# Antibody edits against a helical face of dihydroneopterin aldolase

This site on Azospirillum dihydroneopterin aldolase mixes nonpolar helix side chains with charged and polar neighbours, bordered by proline-containing loops. A binder has to cover the nonpolar surface while making up for the water it strips from the polar groups.

Target sequence: MPDDSQSGYLTIMNVLRPPPASAVMRRYDLVLRDYVGEFRIGVWDHEKTRTQRVRVSLTVTVEVPNRPFVDDLDAVVSYEYLIQGVEAFQQSPHIQLLEVLAEKLLALCLSPPQAVFARVQVEKLEIVPQAAGVGVVLTGARDQSQ

Starting antibody Fv: VH: QVQLQESGPGLVKPSETLSLTCTVSGFSLSRYDVHWVRQAPGKGLEWLGVILLDGGTHYNTPFTSRLTISVDTSKNQFSLKLSSVTAADTAVYYCAREEVFYFGHWGQGTLVTVSS VL: EIVLTQSPDFQSVTPKEKVTITCRASQSLKFFLHWYQQKPDQSPKLLIKHSYNLESGIPSRFSGSGSGTDFTLTINSLEAEDAATYYCQQLIIGTATFGQGTKLEIK

The predicted pose of the binder on its target:
């Protein structure tokens, strides 16, 4: 990764604080679609000693000031945190329930203050040969009282 | 308002079991992981373990044979039991709520002294 | 099995100075490295999350930088109330790990 990624991360986090109450806002979505990774997941003993393939799809609605975008990474909410967060969860200790992984991914999605809504889809790919995947979808919104 | 409060006896005899409770408010134990961390006098922070939302537990390696972490969601309480204690287990014990890979909310801590 | 090594272990500092504390990880943490301040007889207090993100209510003189294995906490104009012990922490590889701590004292 280039060294400029540090500057981009810092600026994105600081620039995207909640705007003044009088600002006009607009929304756009960040998307990570069909990321397949190796996760420590499952309730059965044979699952607790191995990883299995899980497909992760994330959509995060962000709310920002209604201004023209500039071609500058520091001026947008980047999807990079989603990628790095999903990679981090593959290194985490075993999680038994797919619903729990989905809750943790939802918290990741909503972690930027600009994130107002997210949809998390996680699927085990190996347990039903006739299906492309079997799993859960979890949605959530930011509580504006925060 | 998110709060965590540790409680338990301040003094435990060697070879006995240390038992602590973390009472939480302002959030549900069924939605957040709570960790235990301790700090011996004059020393750094030492992570002990976690109980996940699904009841799974993970313990720091030195403690795997002595540590039990549990939850009672009906009472909003986490429990820690550490068996066969020695003077080396004298520390301030904290519970802390995990956010996204960091601990955003901590209890005030409770000192446990292991002494005859 | 992640080791977090802070530097220095101790530093005596003068008010208004710029102070830099480093944390080196034995494996890449990406940007998931966090910083805490702890004053005597108090619980740790989160300062910076995800390497760069200043926690709400923390003064802007604190900042963080770094990714991968090398991370820095900076206090740009030290105040007397900043005398404390500082810890870095990770929770993405295996289980949680803290650095050994850096104690700052006012001259």
């Amino acid at each position: 990764m280039p060294d400029d990624s540090q500057s981009g991360y810092l600026t994105i986090m600081n620039v995207l604080r909640p705007p003044p109450a009088s600002a006009v806002m607009r929304r756009y979505d960040l998307v990570l679609r069909d990321y397949v990774g190796e996760f420590r997941i499952g309730v059965w003993d044979h699952e607790k000693t191995r990883t299995q393939r899980v497909r992760v799809s994330l959509t995060v609605t962000v709310e920002v000031p209604n201004r023209p975008f500039v071609d500058d990474l520091d001026a947008v909410v980047s999807y990079e945190y989603l990628i790095q967060g999903v990679e981090a969860f593959q290194q985490s200790p075993h999680i038994q329930l797919l619903e729990v992984l989905a809750e943790k991914l939802l918290a990741l999605c909503l972690s930027p203050p600009q994130a107002v809504f997210a949809r998390v889809q996680v699927e085990k790919l190996e347990i039903v040969p006739q299906a492309a995947g079997v799993g859960v979808v979890l949605t959530g919104a930011r509580d504006q009282s925060q | 308002q998110v709060q965590l409060q540790e409680s338990g006896p301040g003094l435990v005899k060697p070879s006995e079991t240390l038992s602590l409770t973390c009472t939480v408010s302002g959030f549900s134990l069924s939605r957040y992981d709570v960790h235990w961390v301790r700090q011996a006098p004059g020393k750094g922070l030492e992570w002990l373990g976690v109980i996940l939302l699904d009841g799974g537990t993970h313990y720091n390696t030195p403690f795997t044979s002595r540590l039990t972490i549990s939850v009672d969601t009906s009472k909003n309480q986490f429990s820690l039991k550490l068996s066969s204690v020695t003077a080396a287990d004298t520390a301030v014990y904290y519970c802390a709520r995990e956010e996204v890979f960091y601990f955003g909310h901590w209890g005030q801590g409770t000192l446990v002294t292991v002494s005859s | 099995e992640i080791v977090l090594t802070q530097s220095p272990d101790f530093q005596s500092v003068t008010p208004k100075e710029k102070v830099t504390i480093t944390c080196r990880a034995s494996q890449s943490l990406k940007f998931f490295l966090h910083w805490y301040q702890q004053k005597p007889d108090q619980s740790p207090k989160l300062l910076i999350k995800h390497s760069y993100n200043l926690e709400s209510g923390i003064p802007s003189r604190f900042s963080g930088s770094g990714s991968g294995t090398d991370f820095t906490l900076t206090i740009n104009s030290l105040e007397a109330e900043d005398a404390a012990t500082y810890y870095c922490q990770q929770l993405i590889i295996g289980t949680a790990t803290f650095g050994q701590g850096t104690k700052l004292e006012i001259k």

Binder residues are marked HC (heavy chain) or LC (light chain), and all others belong to the target. Numbering is sequential along each chain. All structures and outcomes here are computed predictions, not measurements.

## Candidate 1

The binder with LC phenylalanine 32 to threonine is a weaker predicted hit than the starting design. In CDR-L1, the ring lies against target Gln84, Gly85 and Ala88. Threonine holds no lasting contact, and the pose shifts. Glycine and alanine leave a low spot on the helix, which probably takes a large side chain to fill.

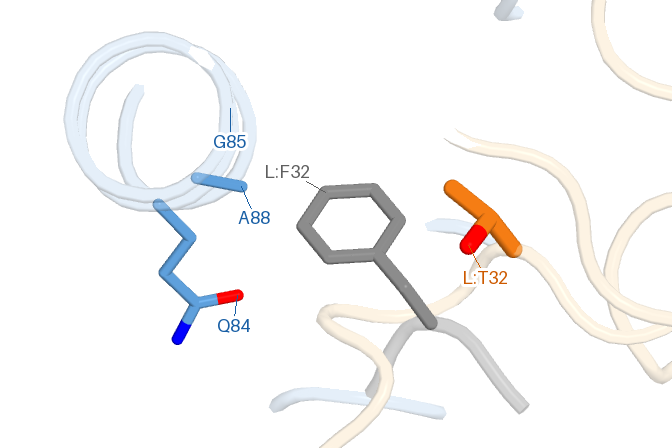
LC phenylalanine 32 to threonine, with the old side chain gray, the new one orange, and target Gln84, Gly85 and Ala88 blue. In every panel, a dashed line is a polar contact in that particular model; the discussion ignores those that don't recur across predictions.

## Candidate 2

Grafting HC leucine 52 to glutamine, aspartate 54 to serine and histidine 58 to phenylalanine onto the starting design loosens its predicted grip. All three sit in CDR-H2. HC position 52 trades target Ile95 for Pro93. HC Ser54 hydrogen-bonds to the His94 backbone, whereas aspartate bonds to the Gln96 and Leu97 backbone. HC Phe58 keeps Pro93 but cannot supply histidine's bond to His94. Elsewhere, LC Phe31 gains Glu80. The lost hydrogen bonds may matter, but no edit is isolated.

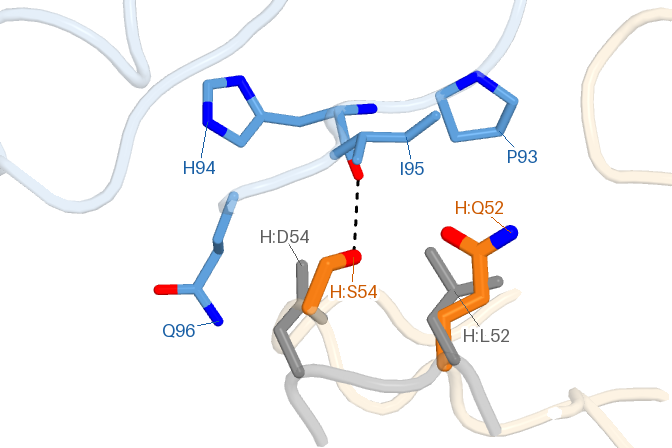
HC aspartate 54 to serine and leucine 52 to glutamine near target Pro93, His94, Ile95 and Gln96, with the old binder overlaid on the new pose.

## Candidate 3

Predicted binding under LC phenylalanine 31 to methionine is improved. The CDR-L1 ring touches target Tyr9, Tyr81 and Gln84. Methionine keeps the latter two, and its backbone hydrogen-bonds to Gln84. The pose shifts, with LC Asn53 gaining Pro113 and LC Tyr52 losing Leu10. A flexible side chain may let the loop settle better against the helix. This becomes the best design so far, and its shifted contacts are the new baseline.

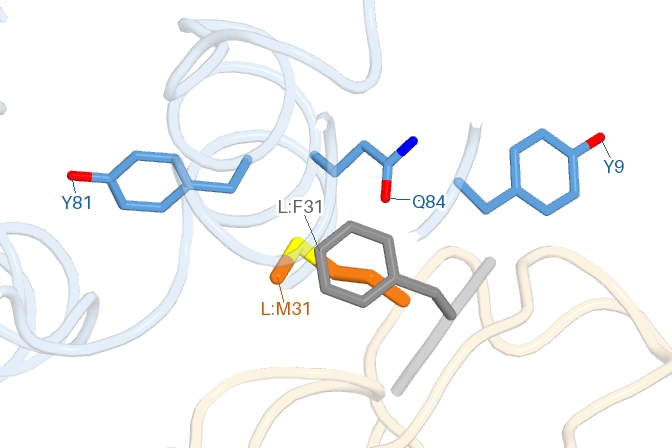
LC phenylalanine 31 to methionine beside target Tyr9, Tyr81 and Gln84.

## Candidate 4

If LC phenylalanine 32 to leucine goes ahead, the best design so far is expected to remain much the better binder. The ring now reaches target Leu108 as well as Gln84, Gly85 and Ala88. Leucine only grazes Gln84 and Ala88, and the binder moves. Hydrophobicity alone seems insufficient without the ring's reach and flat face.

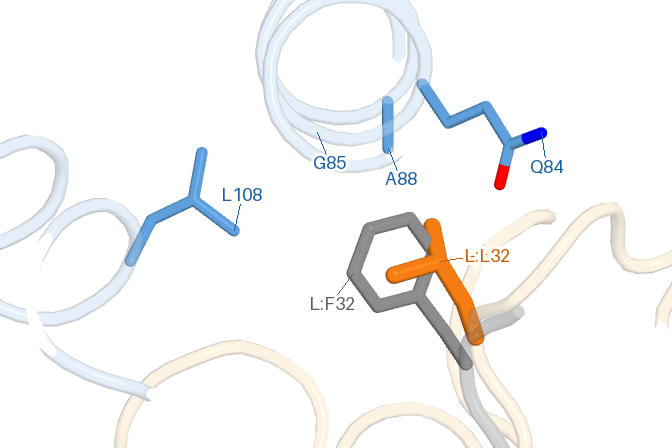
LC phenylalanine 32 to leucine with target Gln84, Gly85, Ala88 and Leu108.

## Candidate 5

With LC asparagine 53 to phenylalanine, the modelled binder appears to bind about as tightly. This CDR-L2 position keeps target Ser111, Pro112 and Pro113 and adds Tyr81. However, LC His50 loses its hydrogen bond to Ser111, and HC Asp54 leaves Gln96. Gains and losses plausibly cancel, and the edit is not kept.

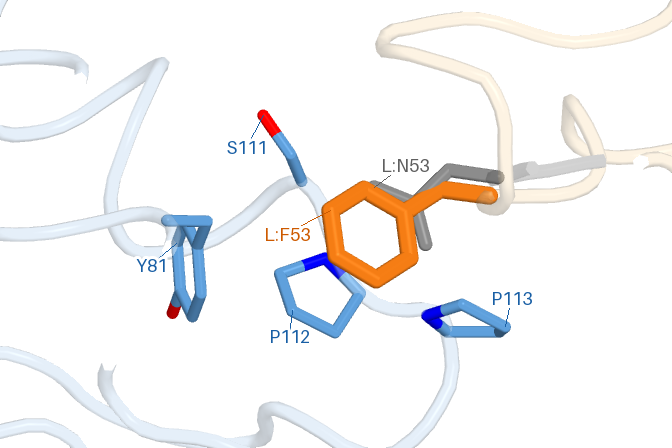
LC asparagine 53 to phenylalanine near target Tyr81, Ser111, Pro112 and Pro113.

## Candidate 6

The binder with HC leucine 53 to tyrosine, LC isoleucine 93 to phenylalanine and LC glycine 94 to phenylalanine is a weaker predicted hit than the best design so far. The original residues only brush the target. HC Tyr53 hydrogen-bonds to the Gln96 backbone and rests on Val100, while in CDR-L3, LC Phe93 meets Gln91 and LC Phe94 meets Pro93. These firmer contacts do not explain the loss, though the shifted pose suggests that the combined bulk disturbs the fit.

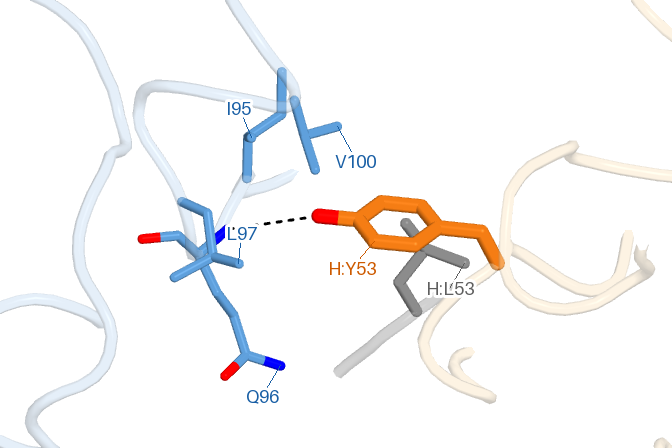
HC leucine 53 to tyrosine with target Ile95, Gln96, Leu97 and Val100.

## Candidate 7

Grafting LC tyrosine 52 to lysine onto the best design so far leaves its predicted grip essentially unchanged. The tyrosine skims target Tyr81, and lysine finds no stable partner, although LC Asn53 gains a hydrogen bond to Ser111. The position looks peripheral in this pose. Tyrosine stays.

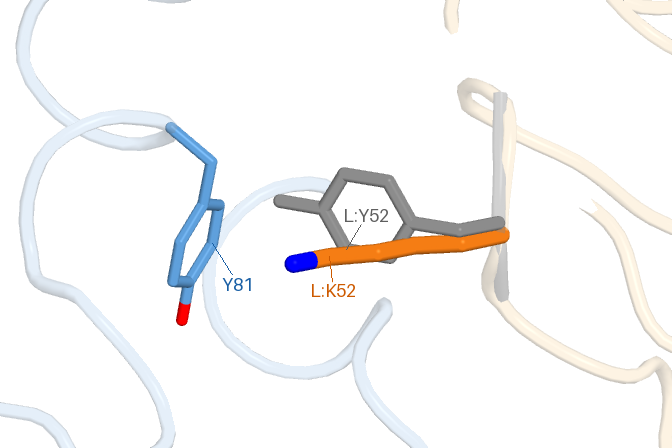
LC tyrosine 52 to lysine beside target Tyr81.

## Candidate 8

Computed binding under HC aspartate 54 to glutamate is preserved. Glutamate carries the same charge one methylene farther out, keeping target Gln96 and adding His94. The extra reach brings no clear benefit, so aspartate stays.

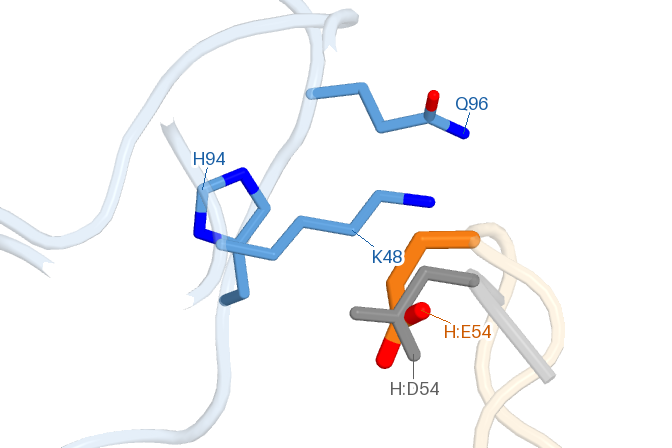
HC aspartate 54 to glutamate near target Lys48, His94 and Gln96.

## Candidate 9

If HC aspartate 54 to asparagine goes ahead, the best design so far is expected to be roughly matched as a binder. The amide stays against target Gln96 and adds a hydrogen bond to the His94 backbone. Negative charge therefore seems unnecessary here, but this candidate is not adopted.

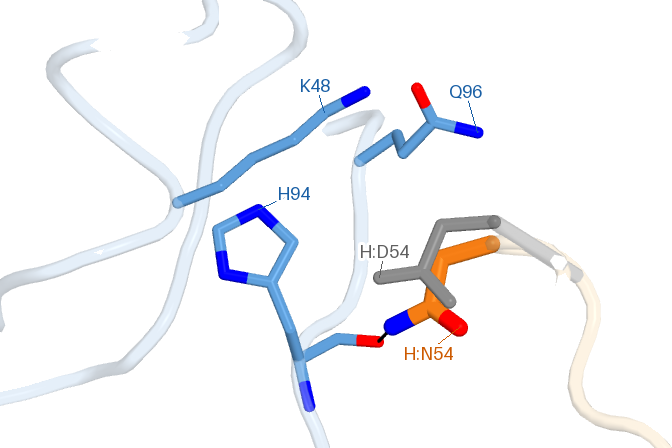
HC aspartate 54 to asparagine near target Lys48, His94 and Gln96.

## Candidate 10

With LC phenylalanine 32 to asparagine, asparagine 53 to leucine and glycine 94 to lysine, the binder is predicted to bind far less tightly. The old residues meet the target around Gly85, Pro112 and, faintly, Pro93, respectively. No reliable pose emerges, so new contacts cannot be read. Losing the ring is a likely contributor, given candidates 1 and 4, but the other edits may share the blame.

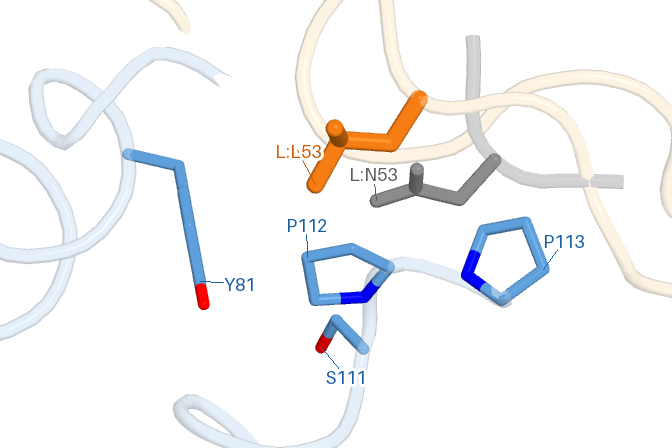
LC asparagine 53 to leucine with target Tyr81, Ser111, Pro112 and Pro113.

## Candidate 11

The binder with HC arginine 31 to tyrosine, LC leucine 91 to glycine and LC isoleucine 92 to leucine is a predicted hit comparable to the best design so far. In CDR-H1, the salt bridge to target Glu103 gives way to packing against Val100 and a hydrogen bond from the HC Tyr31 backbone to Lys104, which may compensate. LC position 91 has no lasting contact either way, and LC position 92 stays marginal, retaining only Ala88. None of these edits is kept.

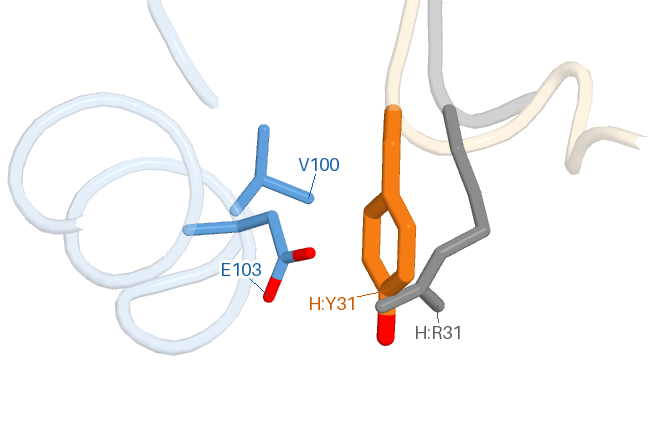
HC arginine 31 to tyrosine beside target Val100 and Glu103.

## Candidate 12

Grafting LC lysine 30 to serine, phenylalanine 32 to leucine and isoleucine 93 to leucine onto the best design so far greatly loosens its predicted grip. The edits remove both the ring and a lysine lying along target Gln84 and Glu87, and the new pose is too uncertain to interpret. LC Leu32 alone causes a large loss in candidate 4, so it could account for this one.

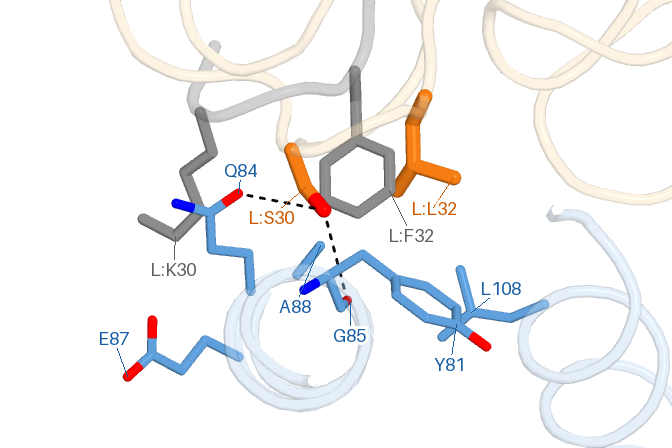
LC phenylalanine 32 to leucine and lysine 30 to serine with target Tyr81, Gln84, Gly85, Glu87, Ala88 and Leu108.

## Candidate 13

Predicted binding under LC isoleucine 93 to threonine is preserved. Isoleucine lightly touches target Gln91 and Pro93, while threonine brushes only Gln91. Little packing seems to be at stake, and isoleucine stays.

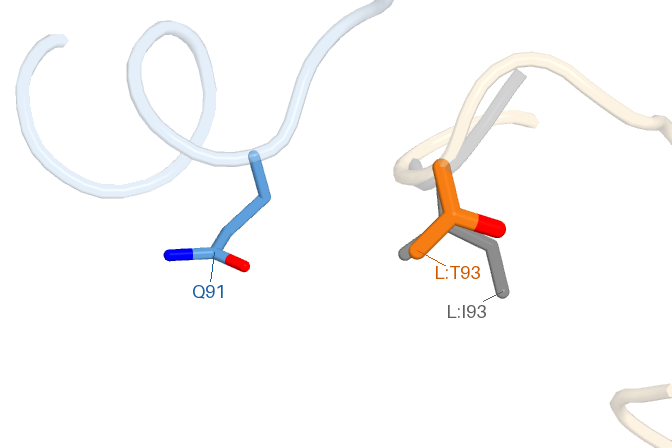
LC isoleucine 93 to threonine beside target Gln91.

## Candidate 14

If HC aspartate 54 to asparagine, HC histidine 58 to isoleucine and LC isoleucine 93 to lysine go ahead, the best design so far is expected to be outperformed as a binder. HC Asn54 keeps target Gln96 and again bonds to the His94 backbone. HC Ile58 takes over histidine's contact with Pro93, and LC Lys93 remains loosely beside Gln91 and Pro93. Asparagine alone changes little in candidate 9, so the gain presumably involves the other edits or the combination. Isoleucine may suit the nonpolar proline ring, but the contacts do not settle this. All three edits are kept.

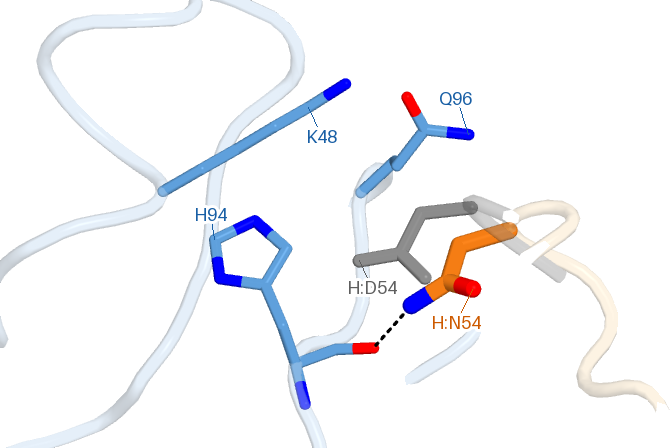
HC aspartate 54 to asparagine with target Lys48, His94 and Gln96.

## The final design and what the site asks for

Candidate 14 is the overall best, with far better predicted binding than the start. It carries LC Met31, LC Lys93, HC Asn54 and HC Ile58.

Final sequence: VH: QVQLQESGPGLVKPSETLSLTCTVSGFSLSRYDVHWVRQAPGKGLEWLGVILLNGGTIYNTPFTSRLTISVDTSKNQFSLKLSSVTAADTAVYYCAREEVFYFGHWGQGTLVTVSS VL: EIVLTQSPDFQSVTPKEKVTITCRASQSLKMFLHWYQQKPDQSPKLLIKHSYNLESGIPSRFSGSGSGTDFTLTINSLEAEDAATYYCQQLIKGTATFGQGTKLEIK

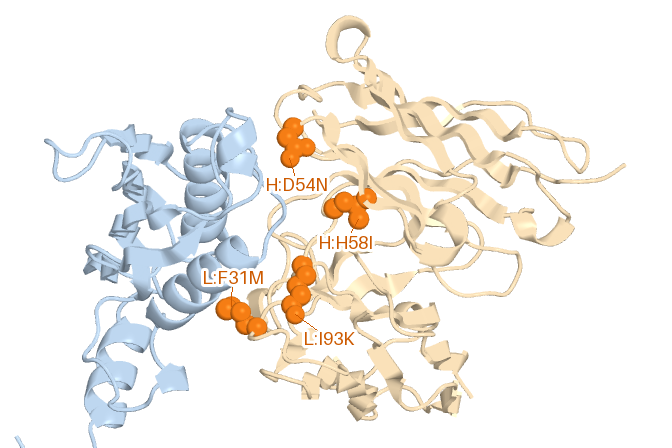
The whole final complex, with the target pale blue, the binder pale orange, and side chains that differ from the start as orange spheres.

The predictions favor keeping the aromatic LC Phe32 over target Gly85, Ala88 and Leu108, with flexible LC Met31 against Tyr81. HC Val100 and HC Phe101, both unedited, extend the nonpolar cover across Ala88, Phe89, Ala107 and Leu108. Salt bridges join LC Lys30 to Glu87, HC Asp33 to Lys104 and HC Arg31 to Glu103, though the last appears replaceable.

Along the target loop from Pro93 to Gln96, the favored combination has hydrogen-bonding HC Asn54 and aliphatic HC Ile58, with LC Lys93 at the edge. LC positions 52, 53 and 93 tolerate the single edits tried. The predictions disfavor smaller side chains at LC position 32, the combined CDR-H2 edits of candidate 2, and adding several aromatic rings at once around the rim.